Nanobody design against a DUF402 domain-containing protein

The target is a DUF402 domain-containing protein from a Chloroflexota bacterium.

Target sequence: MYPIVRVQKLIPDGSVWQRYRAYRLPDVHGVARVYGPAGTRWWNPLGGWVTRTPGISLFHPGHPFVISCHGPDDDKRFYIDIVRASTVGGDLIEYLDLYLDVMIDSARSVSEKDEQHLHRLDAAEQAFVRRARDDVRARIAARDPLFDPGSEYFALPAEAKLLEAVPD

Starting nanobody, numbered sequentially like the target: EVQLVESGGGLVQPGGSLRLSCTTSTSRFSIYTMGWYRQAPGKQRELVASIRSSGKTKYADSMKGRFTISRDNARNTVFLEMNNLTTEDTAVYYCNAESLFEPEPPEEYWGQGTQVTVSS

The two are predicted to dock like this:
């Protein structure tokens, strides 16, 4: 069926900021895909939350970003973390979140979040984050399939739609 | 953190119209689903209408055809146009904002409310 994978978001002090358990889908063009049904529990140090919509997240060690597409079928939205050091193991995916996030709403309007936190990074890391953000924006403008909810990266097999959220 | 300020309430005769406005303090208005709820004395708060960032709307069945929700992302404002009002529409109307970007914890904010009174 679909293996269960743990996903962990780290922050620069090395601590785990968010984690969840979800289903590993078949890769597309070497990109790992993780499916969380509605009801998936996300943990953070403040207690976490339970998702209200299904989502697919994309991971690749060569990407300076992690892409998450969530929402009902008629209202898909994107949340892109700018990251470093992504690893994609058999049962664990980890990445280092570098604060800045890019968002695409369902009208395809692009915005950024948490840019005020970049000052916590040294100058070299800030430059890396800004280059990665610029790459993401350029790819969105060029209609890169990684940022298209209709692309094969976000195709959900019919039998996967029947899956319940992984238990805590 | 996000403040919502309603305006446009007041006293109106049956059959009349009002336009409610809700202005937000956020620079990220487009990430929120905006809504109008109402609460009449002695009744539960109920959804009147909501509008997603995509522009897709939802209306309670009893308001369909009489009320129109819209949003102006440039002005961080959501509107409710209410037509053909009856005494049953008398209530405090509340603006609501919800975040739907689910890699983040959900956010929800409420305004203080604006009174709408339809006098017979």

All structures and binding outcomes here are computed predictions, and none is a measurement.

Round 1. In the binder's CDR3, P103 rests against target W42 and Y79 and makes a backbone hydrogen bond to Q18. What does P103E do?

Result: Predicted affinity increases. Glutamate keeps those contacts, reaches target S68 and hydrogen-bonds to H70, so its longer, polar side chain probably finds partners that proline cannot. This design becomes the template, the running best on which further changes are made and judged.

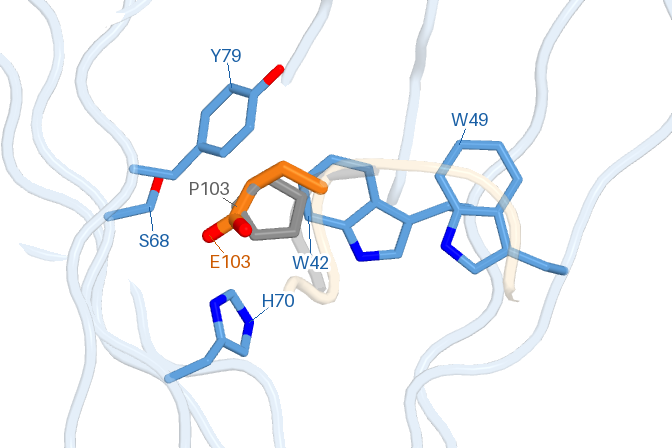
P103E with target W42, W49, S68, H70 and Y79; close-ups show the old side chain gray, the new one orange and target residues blue. Dashes in these pictures mark polar contacts in a single prediction; the text counts only contacts that most of the models share.

Round 2. Binder P105, also in CDR3, lies against target W49. How does P105S compare?

Result: It ranks worse and is dropped. Serine still touches W49, but it lacks the ring that stiffens the loop and presumably suits the tryptophan's flat face.

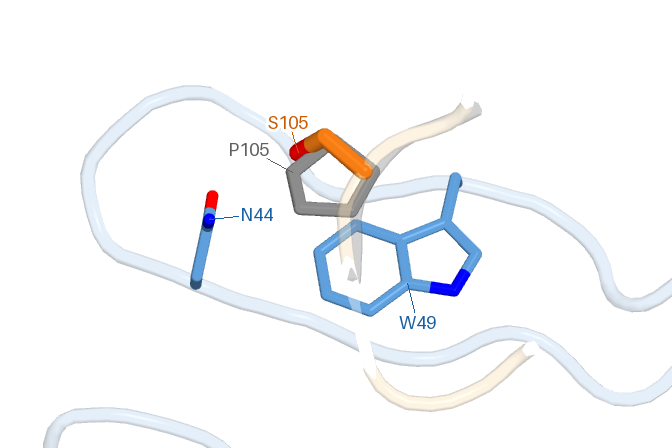
P105S with target N44 and W49.

Round 3. In CDR1, binder S30 only grazes target S111. What follows from S30R?

Result: The ranking is about level, and the template stays. Arginine merely brushes target D105 and S109, apparently gaining no firm partner for its charge.

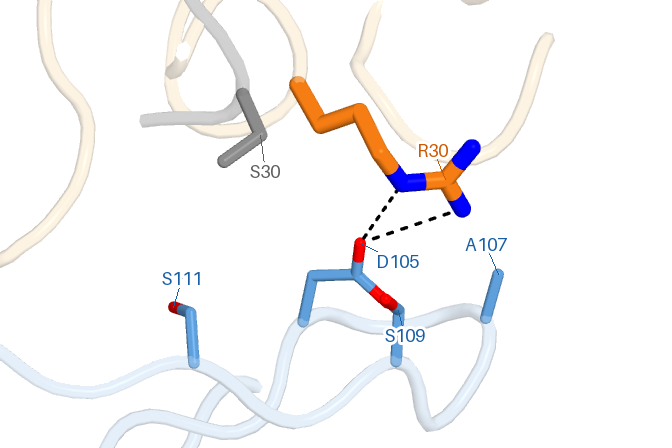
S30R with target D105, S109 and S111.

Round 4. Binder E102 in CDR3 contacts target T51 and H70, hydrogen-bonds to W49, R52 and T53, and forms a salt bridge with that same R52. What is the effect of E102D?

Result: Predicted affinity is essentially unchanged, so E102 stays. Aspartate keeps the hydrogen bonds and the salt bridge, suggesting that either acid can serve this polar site.

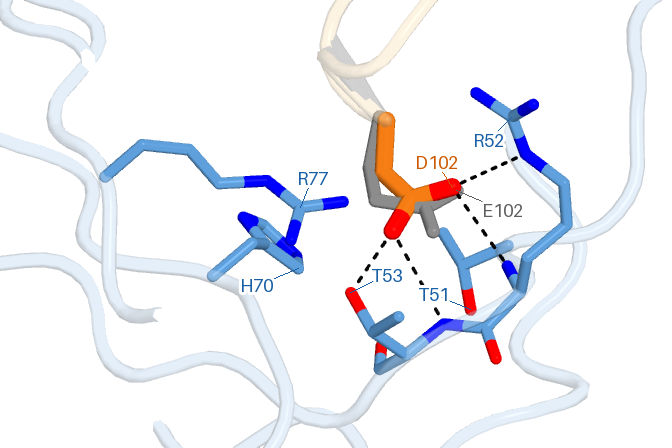
E102D with target T51, R52, T53 and H70.

Round 5. Binder F101 in CDR3 sits against target R77, F78, Y79 and M103. How does F101L fare?

Result: The model finds it about as likely to bind, and F101 is retained. Leucine loses F78 but keeps the other neighbors and adds a backbone hydrogen bond to target R52. Hydrophobic bulk may matter more here than aromaticity.

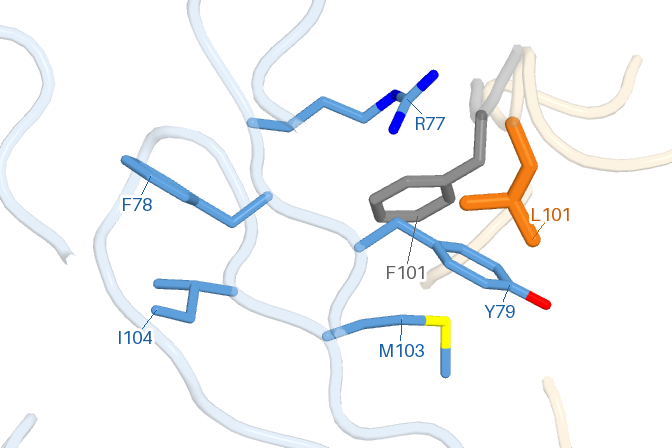
F101L with target R77, F78, Y79 and M103.

Round 6. Binder E102 has its salt bridge to target R52 and hydrogen bonds around T53. What happens with E102F?

Result: The change is computed to be unfavorable and is discarded. The ring touches a broad patch, including target Y20, G36, T40 and W42, but the salt bridge and the bonds to R52 and T53 disappear. The added nonpolar contact seems not to repay that loss.

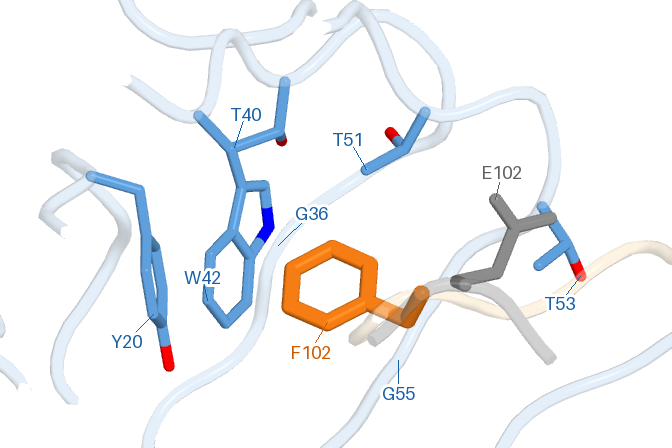
E102F with target Y20, G36, T40, W42, T51 and T53.

Round 7. The binder's own R52, in CDR2, forms a salt bridge with target D75 and lies near the like-charged R77. What does R52M do?

Result: It ranks about the same, leaving the template as it is. Methionine still leans on D75 without a salt bridge. Either that bridge contributes little, or relief from repulsion by R77 offsets its loss.

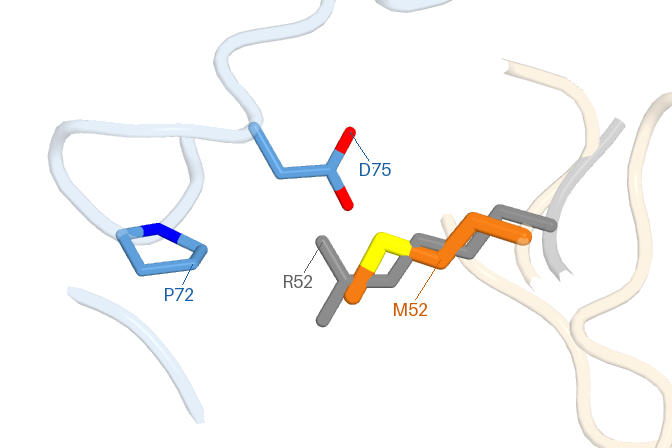
Binder R52M with target P72 and D75.

Round 8. Binder E102 makes its polar contacts with target R52 and T53. How does E102W compare?

Result: It is predicted to destabilize the complex and is set aside. The binder shifts, and tryptophan spreads across target Y20, W42, S68 and H70. Hydrogen bonds to W49 and the T53 backbone remain, but those to target R52 vanish with the salt bridge. As with phenylalanine, bulk appears a poor substitute for an acid.

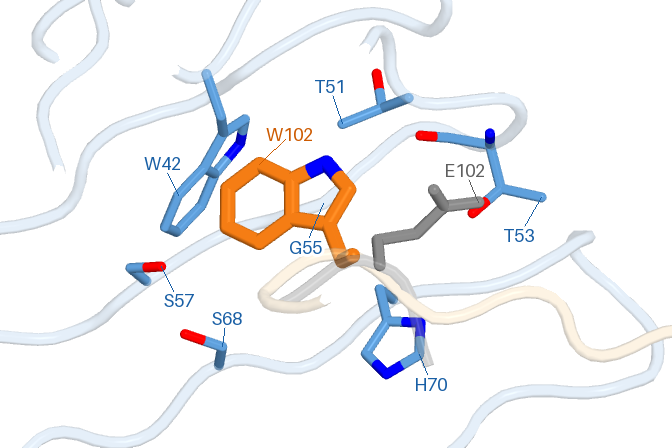
E102W with target W42, T51, T53, S68 and H70.

Round 9. Binder R52 pairs with target D75, in a loop that also carries D74. What comes of R52D?

Result: Predicted affinity decreases sharply, and the change is rejected. The model cannot place the binder reliably, so no new contacts can be read. Since neutral methionine is tolerated, the likely problem is a short, negative side chain facing an acidic loop.

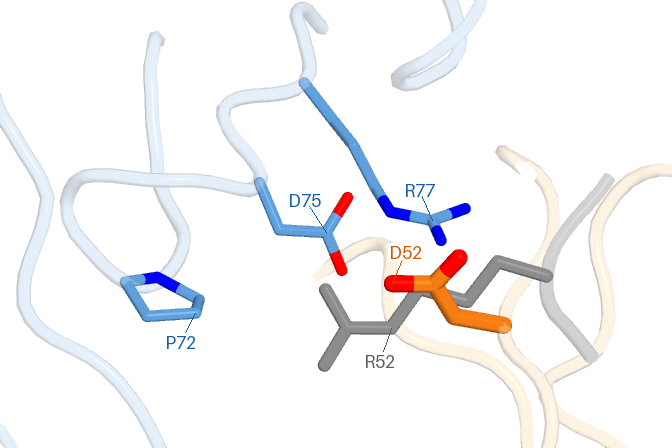
Binder R52D with target P72, D75 and R77.

Round 10. Binder P105 rests on target W49. What is the effect of P105G?

Result: The design is less likely to bind, by the model, so proline stays. Glycine makes only faint contact with target W49 and R52, and binder E103 loses its backbone hydrogen bond to target Q18. Both would fit a looser CDR3.

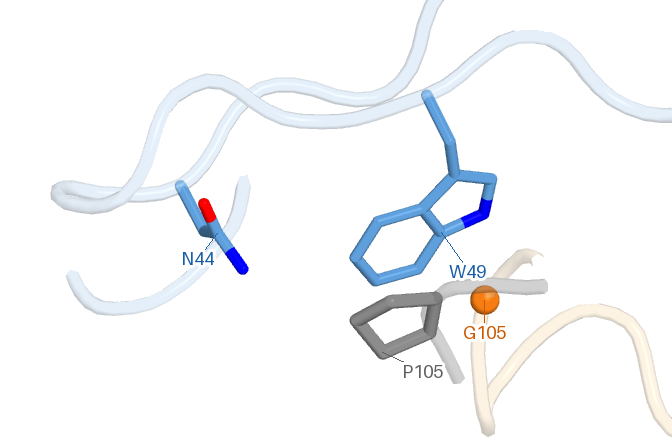
P105G with target N44 and W49.

Round 11. Binder I31 in CDR1 touches target M103. How does I31W fare?

Result: The change is predicted to stabilize the complex and joins the template. Tryptophan keeps M103, extends to target S111 and K113, and hydrogen-bonds to S111. Its large ring, with a hydrogen-bond donor, probably suits this partly polar strand surface. Hydrogen bonds from binder S54 and K56 to the target are lost, but they also vanish in level and worse designs, so they explain little.

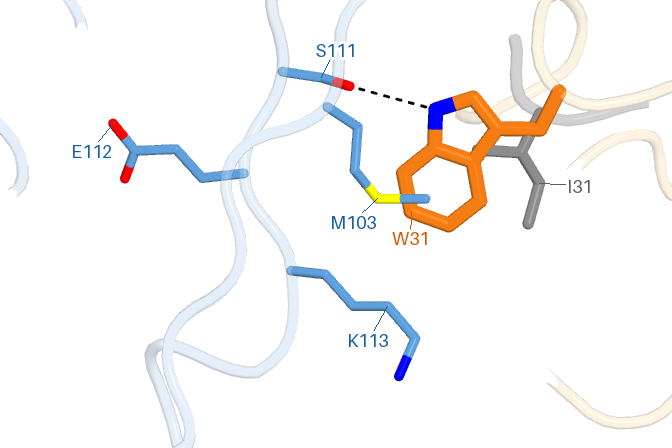
I31W with target M103, S111, E112 and K113.

Round 12. In the current template, binder S30 hydrogen-bonds to target D105. What does S30Y do?

Result: It ranks worse and is not kept. Tyrosine lies against target S111 and gives up the bond to D105, the probable cost. Arginine, in round 3, replaced a serine that had no such bond to lose.

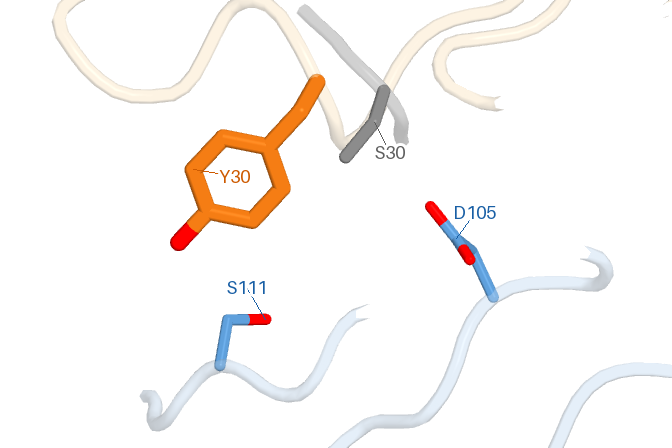
S30Y with target D105 and S111.

Round 13. Binder P105 still lies against target W49. What follows from P105F?

Result: Predicted affinity decreases, and proline again remains. Phenylalanine touches W49 and adds target G47, so lack of contact is an unlikely cause. With serine and glycine also ranking worse, the shared loss is probably proline's restraint on the backbone.

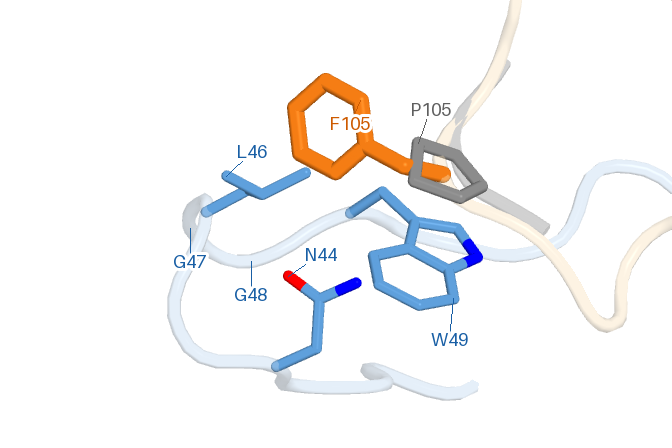
P105F with target N44, L46, G47, G48 and W49.

Round 14. Binder L100 in CDR3 contacts target R77 and hydrogen-bonds to it through the backbone. How does L100I compare?

Result: The change is computed to be favorable and enters the template. Isoleucine preserves both interactions and also reaches target D105. Branching closer to the backbone may fit this space better or steady the loop.

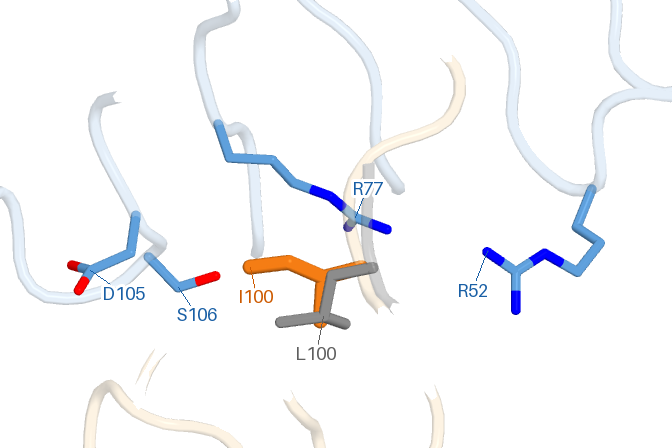
L100I with target R52, R77, D105 and S106.

Round 15. Binder S54 in CDR2 sits against target S106. What happens with S54F?

Result: By the model, binding becomes less likely, so serine is kept. Phenylalanine touches both S106 and A107. The contacts show no clear cause, though a large ring may fit poorly against this loop.

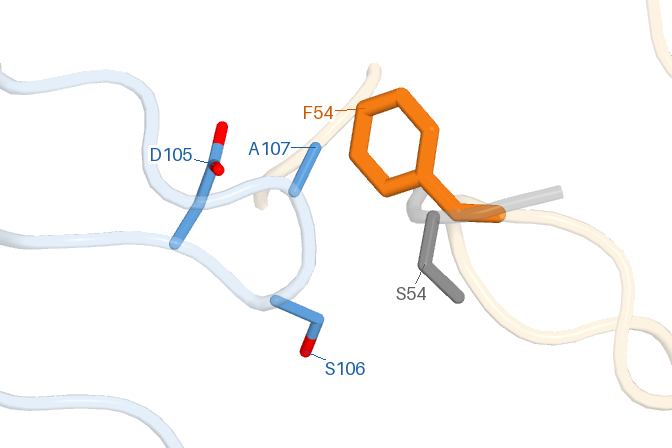
S54F with target D105, S106 and A107.

Round 16. Binder S54 has the same contact with target S106. What is the effect of S54Y?

Result: This design ranks worse and is dropped. Tyrosine touches A107 in place of S106, and binder F101 loses contact with target I104. Both aromatic results suggest a preference for a small side chain.

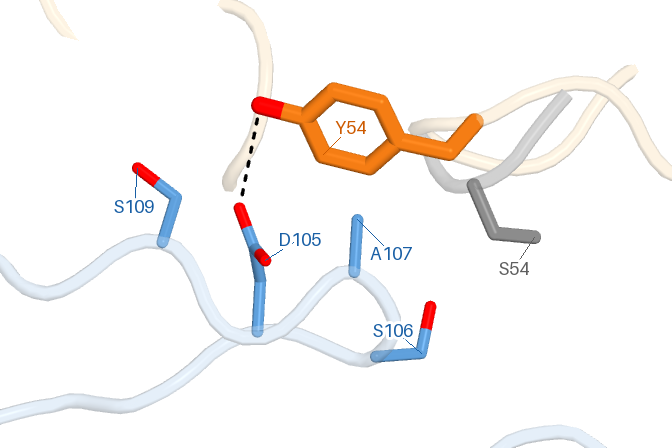
S54Y with target D105, S106, A107 and S109.

Round 17. Binder S99 in CDR3 makes a backbone hydrogen bond to target R52. How does S99E fare?

Result: It is computed to be unfavorable, and the template stands. The backbone bond persists, no salt bridge to the arginine appears, and binder E104 gains a backbone bond to target W49. These contacts do not account for the decline.

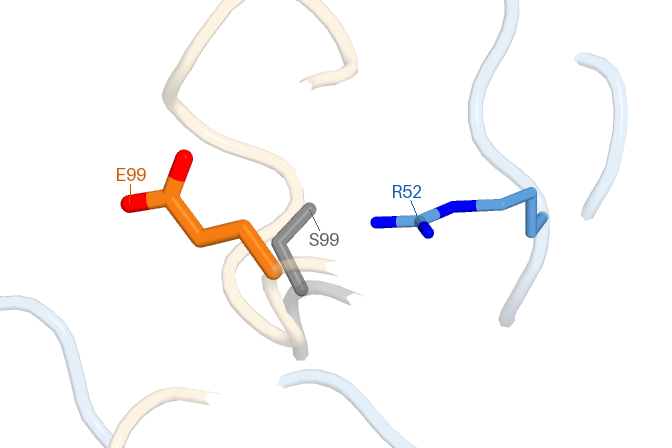
S99E with target R52.

The best design overall carries P103E, I31W and L100I, and it ranks far better than the start, with a confidently predicted interface.

Final sequence: EVQLVESGGGLVQPGGSLRLSCTTSTSRFSWYTMGWYRQAPGKQRELVASIRSSGKTKYADSMKGRFTISRDNARNTVFLEMNNLTTEDTAVYYCNAESIFEEEPPEEYWGQGTQVTVSS

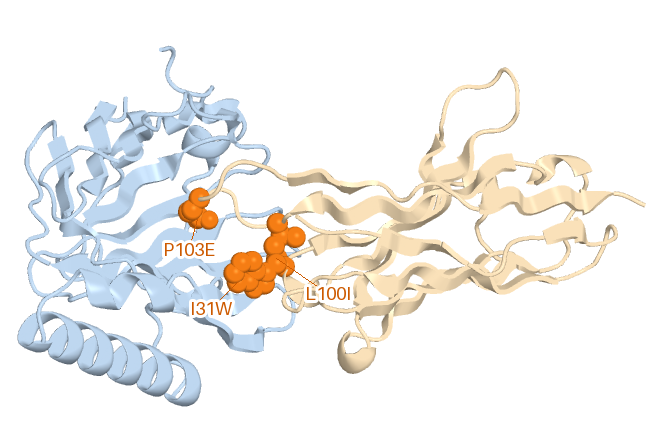
The final complex, with the target pale blue, the binder pale orange and side chains that differ from the start as orange spheres.

What does this target want from a binder? The predictions favor an interface carried mainly by CDR3. They prefer isoleucine at binder position 100, against target R77 and D105, and accept phenylalanine or leucine at 101, against Y79 and M103. Position 102 suits either acid beside target R52 and T53, while glutamate at 103 reaches H70. Proline is preferred at 105, against target W49. Binder E104, paired with target K113, and P106, also on W49, contribute contacts but are untested.

Outside CDR3, the predictions favor tryptophan at binder position 31, spanning target M103, S111 and K113, with small serines at 30 and 54. Binder position 52 accepts arginine or methionine beside target D75. The model argues most strongly against aspartate there, and also against glutamate at 99, replacing proline at 105, and the aromatic residues tried at 30, 54 and 102.